# Editing a minibinder against HRI1

The target is protein HRI1 from Boletales, possibly a single domain of it. Its binding site is a largely hydrophobic surface of strands, bordered by loops and polar residues.

Target sequence: MTAHSSWPLLYGNPTIQTRVSIARPPSPPIEDSDVLVLSSRSTSPDSSSVGSAVLYLDLRFFLPVMETTGINWAFAGLRRTTPLVEEQEGAVRYRWEHTIDSHGSGEPPDEGMMTTQIDEDGEEVVVETGVGLNPETGKMGPYEEVWKCVQLVKIPW

Starting 81-residue minibinder: MKKYKSIKEAAESLGFKNYNEDDDEEGAQVFLMILASGAILNKRAKELLKIIQKFLSSDDPIEEIFKKAKKFADEYIKKNR

The two are predicted to dock like this:
């Protein structure tokens, strides 16, 4: 599968991702905030190359999304492509650095693996998996996030 | 979108405190974050999205994008006060 055919252009255009859900097993998937990630265009023909980077902006809004409810958490930095731990077809591993973070400086980077899948409605989604702090248990544990991706230049007004 | 008297005031309203406002990377990222939040919360999406798109679509190395965005931010505040 080429990046051009299954993802709204991993090369050549900036993107916006919106989070559909987050799951931290054994709890079921939920979405309790509106999460948007904007990413710059790749400057490399193969954005999956280890070491490549794009600028990203992550915005997490309180619900309902209104000026008065505001932003829960916002951060930005470079998203870097990192080596896969195990070879897996169609997977890309990323590290998100927190150069600025509304919760404070020095926040550690996030790491995760992304794959493109087709949901039950026939729509392409990105599934992110990784290990992170589970706020319900206070311990590190697996997580899964599901994202939809749209080209930034084609967002309807 | 609320009118802010400075990028620092807008940044603080989003929770960004004590960032290095003179640094090209941090300054550019904070500015773009302010625009992105405004585009979503204040429904001025077309104008703000065009500015964001300009920088996110750039062919420049990332360091040049930061430098240009920081310069733009400084001039934007002066023009829109």
């Amino acid at each position: 599968m080429t990046a051009h055919s299954s993802w709204p252009l991993l090369y050549g255009n900036p993107t916006i991702q919106t989070r559909v859900s987050i799951a931290r097993p054994p709890s079921p998937p939920i979405e309790d905030s509106d999460v948007l990630v904007l990413s710059s265009r790749s400057t490399s023909p193969d954005s999956s190359s280890v070491g490549s980077a794009v600028l990203y902006l992550d915005l997490r809004f309180f619900l309902p999304v209104m000026e008065t409810t505001g932003i829960n958490w916002a951060f930005a930095g470079l998203r870097r492509t990192t080596p896969l731990v195990e070879e897996q077809e169609g997977a890309v591993r990323y590290r998100w650095e927190h150069t600025i973070d509304s919760h404070g400086s020095g926040e550690p980077p996030d790491e995760g693996m992304m794959t493109t899948q087709i949901d039950e409605d026939g729509e392409e989604v990105v599934v992110e998996t990784g290990v992170g702090l589970n706020p319900e248990t206070g311990k590190m544990g697996p997580y899964e996030e599901v994202w939809k991706c749209v080209q930034l230049v084609k967002i309807p007004w | 979108m609320k009118k802010y008297k400075s990028i620092k005031e807008a940044a603080e309203s989003l929770g960004f405190k004590n960032y290095n406002e003179d640094d090209d990377e941090e300054g550019a990222q904070v500015f773009l974050m302010i625009l992105a939040s405004g585009a979503i919360l204040n429904k001025r999406a077309k104008e703000l999205l065009k500015i964001i798109q300009k920088f996110l679509s750039s062919d420049d190395p990332i360091e040049e994008i930061f430098k240009k965005a920081k310069k733009f931010a400084d001039e934007y505040i002066k023009k829109n006060r």

Binder helix 2 lies across target L55, L57, L59 and I100, helix 3 reaches target L38 and R41, and helix 4 meets target V54. Nothing here is measured: all structures and outcomes are computed predictions. Each round edits the best binder so far, called the reference.

## Round 1

Q: What does Q29->R + I40->L do?

A: Predicted affinity falls. In helix 2, R29 gives up target L55 and T99 while reaching G77, and L40 trades target L36 for V65. Lost leucine packing may outweigh the new contacts, though neither edit is tested alone.

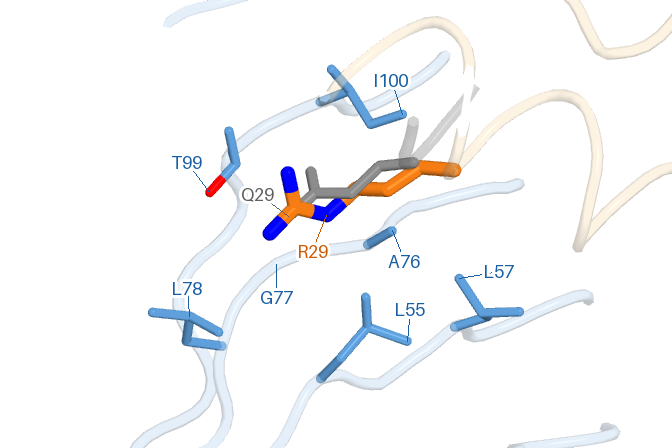
Q29->R near target L55, A76 and I100, with the old side chain gray, the new one orange and target residues blue. Only one of the repeated predictions is pictured each time, with dashes for its possible hydrogen bonds; a bond that most other predictions lack is treated as absent in the text.

## Round 2

Q: How does K2->Y + K46->F fare?

A: It scores far below the reference, with no reliable placement on the target. Loop residue K2 has no steady contact to lose, while K46 in helix 3 rests against target W157. These contacts do not explain the drop.

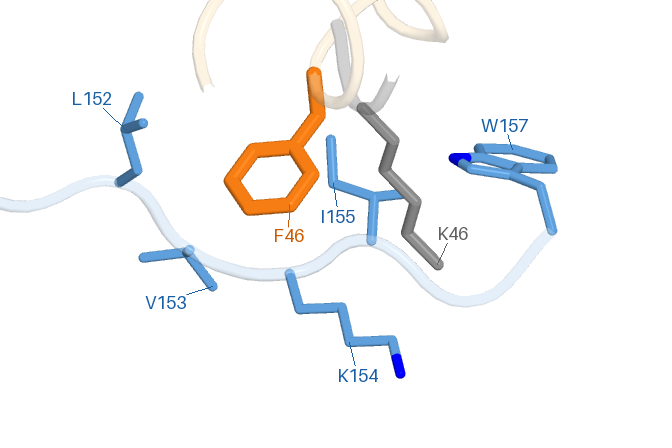
K46->F near target I155 and W157.

## Round 3

Q: What follows from I40->W + I62->M + F66->I?

A: The modelled interaction gets much weaker, and the pose becomes uncertain. In the reference, I40 meets target L36 and F61, I62 meets target V54 and L78, and F66 covers target L55. All three replacements are hydrophobic, suggesting that shape also matters.

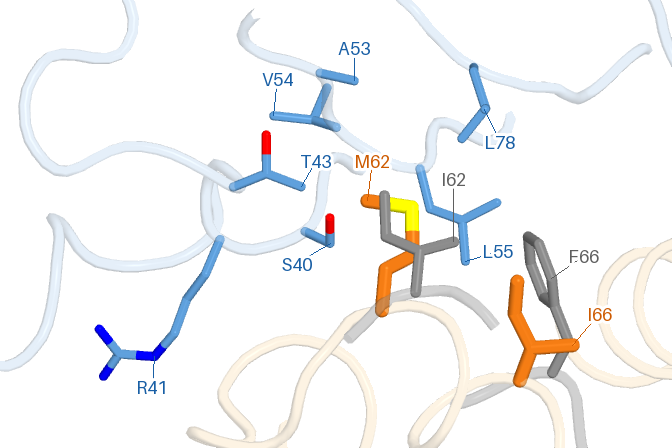
I62->M + F66->I near target V54, L55 and L78.

## Round 4

Q: What about G15->S + A36->W + K46->M?

A: Predicted affinity falls sharply, leaving no dependable pose. Beforehand, loop residue G15 grazes target S102, A36 sits against target L59, and K46 touches target W157. Tryptophan may be too bulky for alanine's place in helix 2, but the other edits could contribute.

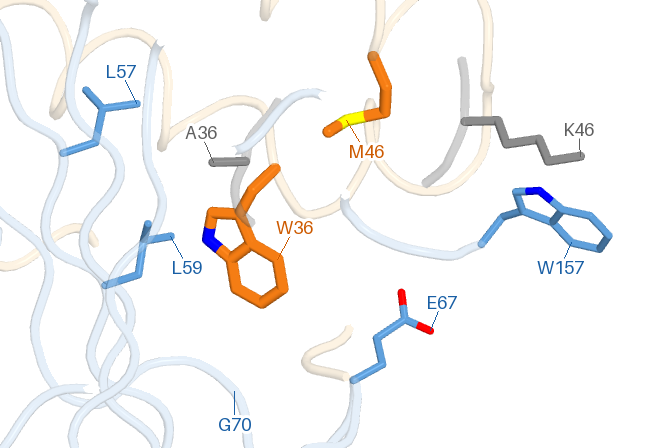
A36->W + K46->M laid onto the earlier pose, near target L59 and W157.

## Round 5

Q: How does L32->R + S37->D + D59->N compare?

A: It scores far below the reference and cannot be placed with confidence. Two charges enter helix 2, where L32 contacts target L57 and S37 brushes target L59 and I71. Neutralizing loop residue D59 also removes the charge that pairs with target R41. Any of these could be costly.

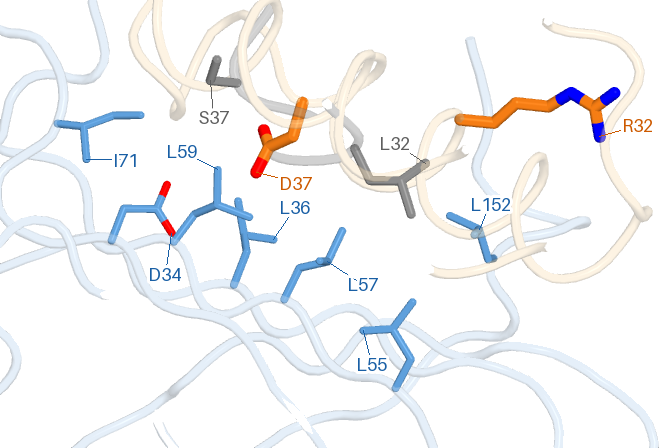
L32->R + S37->D laid onto the earlier pose, near target L57, L59 and I71.

## Round 6

Q: What happens with E26->Q + I62->L?

A: The modelled interaction gets stronger, and this becomes the reference. In helix 2, neutral Q26 keeps target I100 and adds T99. In helix 4, L62 keeps target V54 and exchanges L78 for A53. Binder N18 also gains a hydrogen bond to target S105, while a few helix 2 contacts lapse. Together, these similarly sized replacements may refine the fit.

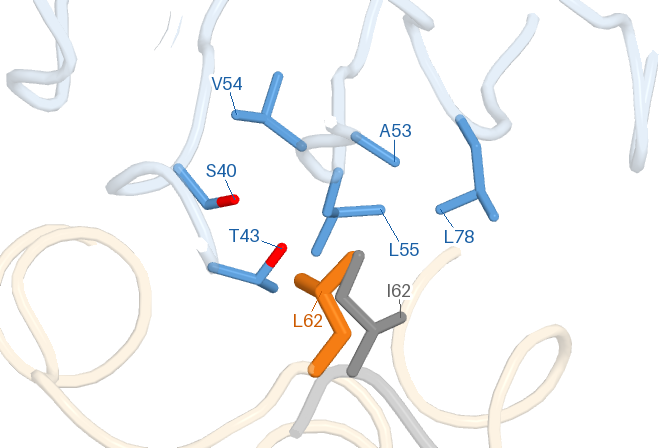
I62->L near target A53, V54 and L78.

## Round 7

Q: Where does L14->F + S57->E + A73->G lead?

A: Predicted affinity rises, so all three edits join the reference. The larger F14 in helix 1 turns a glancing touch on target I71 into packing. E57 in helix 3 settles against target P14 and makes a backbone hydrogen bond with target R41. Binder position 73 has no steady contact before or after. Fuller coverage of the site's edges plausibly explains the gain.

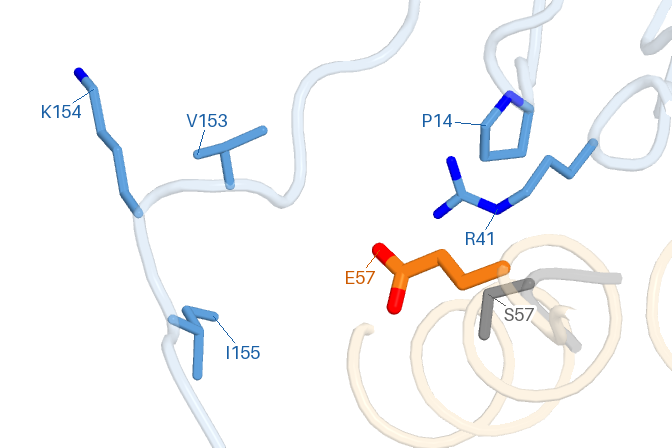
S57->E near target P14 and R41.

## Round 8

Q: What is the effect of E25->A + K46->F + L62->R?

A: The modelled interaction gets far weaker, and the binder shifts. A25 loses target L78, F46 only skims target W157, and R62 leaves target A53 and V54 for W7. A long, charged side chain probably suits that small hydrophobic patch poorly, although its effect is not isolated.

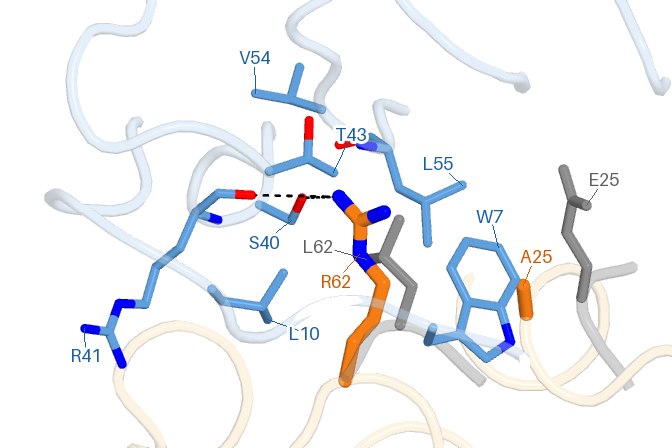
L62->R + E25->A near target W7, V54 and L55.

## Round 9

Q: How does Q29->H + I40->T turn out?

A: Predicted affinity falls steeply. H29 still packs but lacks glutamine's hydrogen bond to the backbone of target G77. The smaller, more polar T40 loses isoleucine's packing against target D34, L36, L59, F61 and V65. Binder R44 also loses its bonds to target T18 and D34, so the disruption seems to spread.

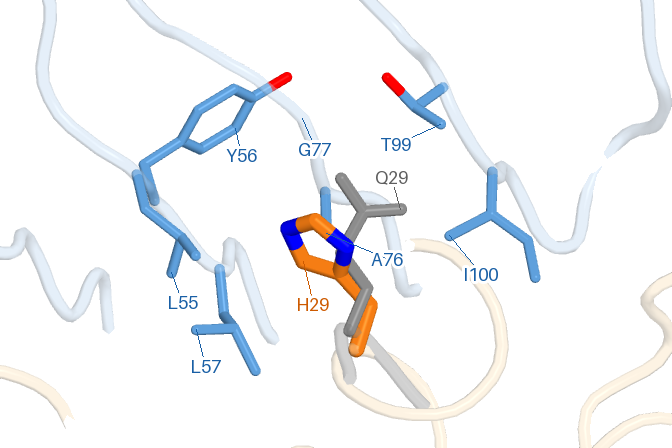
Q29->H near target L55, A76 and G77.

## Round 10

Q: What comes of V30->I + R44->K?

A: The variant scores below the reference. Binder position 30 only grazes target I100 either way. Loop residue R44 hydrogen-bonds to target T18, forms a salt bridge with D34 and leans on L36, whereas K44 holds no steady contact. This suggests that arginine's branched head offers more than charge.

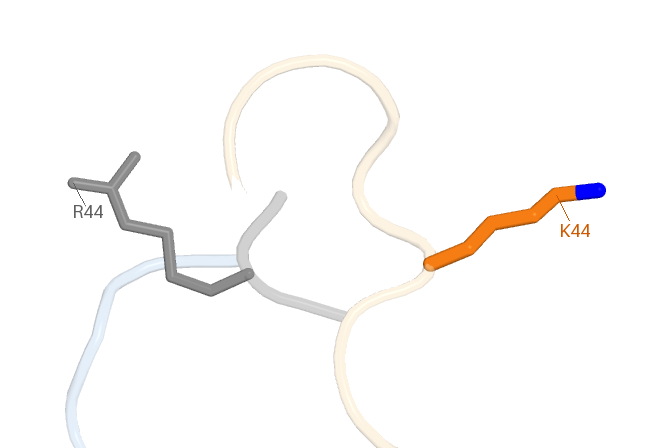
R44->K with the old binder laid onto the new pose and no target residue close enough to draw.

## Round 11

Q: What does F16->Y + E25->F + I65->H bring?

A: The modelled interaction gets much weaker, with no trustworthy pose. In the reference, loop residue F16 nestles among target A74, I100, D101 and S102, E25 touches target L78, and I65 has no steady target contact. Tyrosine's hydroxyl may fit poorly, or H65 may disturb the binder's own fold.

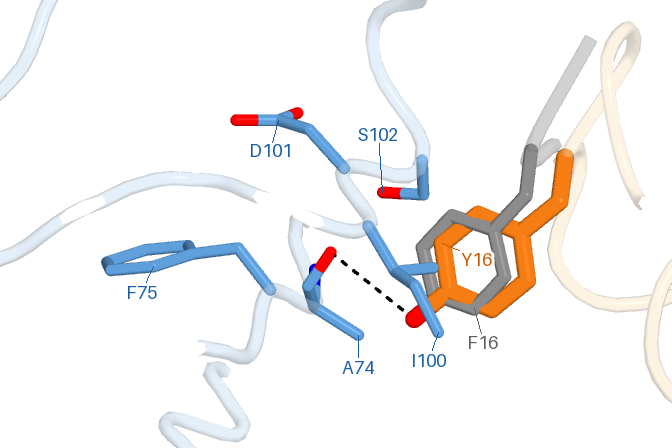
F16->Y near target A74, I100 and S102.

## Round 12

Q: And F16->Y + L49->V + Q53->D?

A: It scores far below the reference, and its placement is unresolved. L49 and Q53 in helix 3 both rest on target L152. Shorter side chains might not reach it, but that cannot be separated from the tyrosine's effect.

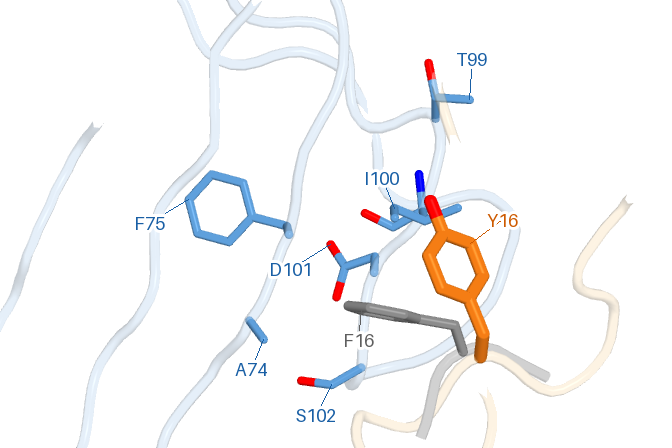
F16->Y laid onto the earlier pose, near target A74, I100 and D101.

## Round 13

Q: How does the binder respond to A39->E + K50->I?

A: Predicted affinity falls a long way. In helix 2, E39 brushes target T69 and I71, where alanine has no steady contact. I50 loses lysine's packing on target I155, and binder I52 loses target I16, which may reflect a loosening of helix 3.

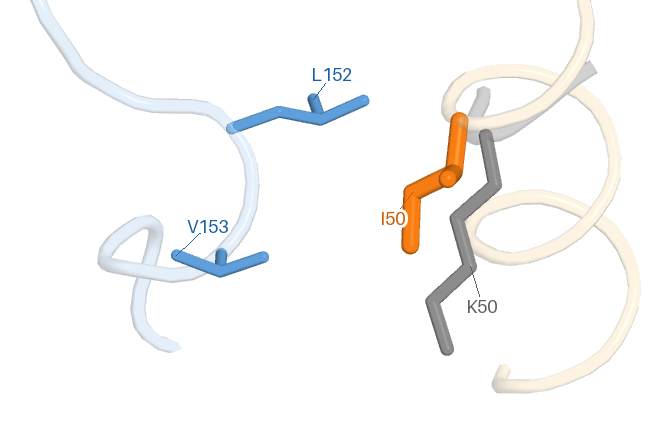
K50->I near target L152 and V153, with the old binder laid onto the new pose.

## Round 14

Q: What results from L32->Q + K46->A?

A: The modelled interaction gets far weaker, and no clear pose emerges. K46 has no steady contact in this reference, while L32 lies against target L55. A polar amide facing that leucine is the likelier cause.

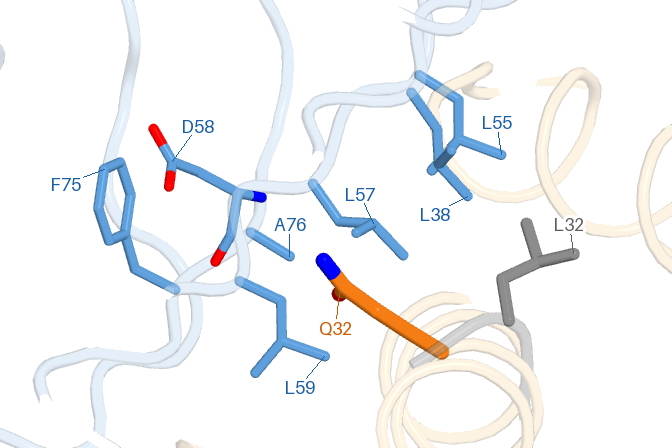
L32->Q laid onto the earlier pose, near target L55 and L57.

## Round 15

Q: Where does M33->K + R44->Q + K50->R land?

A: It scores far below the reference, without a reliable pose. M33 sits among target L57, L59, A74 and F75, where burying a charge is probably expensive. Q44 cannot form the salt bridge to target D34, and R50 may alter packing on target I155.

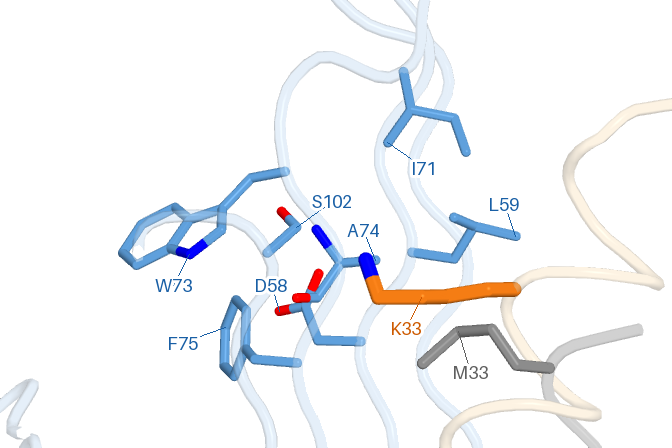
M33->K laid onto the earlier pose, near target L59, A74 and F75.

## Round 16

Q: What does F16->Y + L56->V do?

A: Predicted affinity falls sharply, and the pose is uncertain. L56 in helix 3 contacts target I16, L38, S39 and S40, and its backbone hydrogen-bonds to that of target R41. Valine is shorter and less suited to helices, so it may upset both. F16->Y accompanies a large drop each time it appears, but is never tried alone.

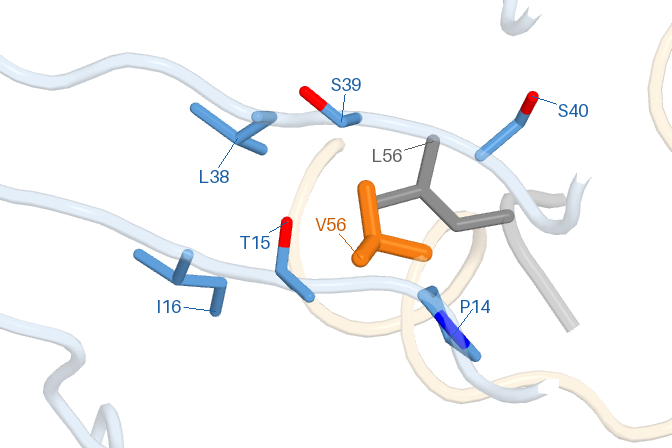
L56->V near target I16, L38 and S40.

## What the target wants

The best design is the round 7 reference, carrying L14->F + E26->Q + S57->E + I62->L + A73->G. It scores far above the start, and its interface is predicted with confidence.

Final sequence: MKKYKSIKEAAESFGFKNYNEDDDEQGAQVFLMILASGAILNKRAKELLKIIQKFLESDDPLEEIFKKAKKFGDEYIKKNR

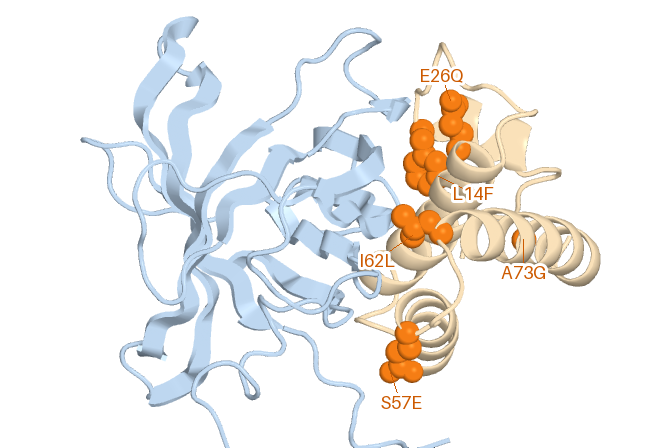
The final complex, with the target pale blue, the binder pale orange and side chains that differ from the start as orange spheres.

The predictions favor a hydrophobic center, with binder L32, M33 and I40 on the target's strands, supported by F16, L56, L62 and F66. Around it, they favor specific polar partners: binder Q29 for the backbone of target G77, binder R44 for target T18 and D34, and binder E57 and D59 for target R41. At the edges, binder F14 covers target I71, binder Q26 covers target T99 and I100, and long side chains at binder positions 49, 50 and 53 reach target L152 and I155.

Because every round combines edits, advice on single positions remains an inference. The predictions favor avoiding charged or polar replacements at binder positions 32, 33 and 62, bulk at 36, tyrosine at 16 and shortening at 56, while keeping isoleucine at 40 and arginine at 44.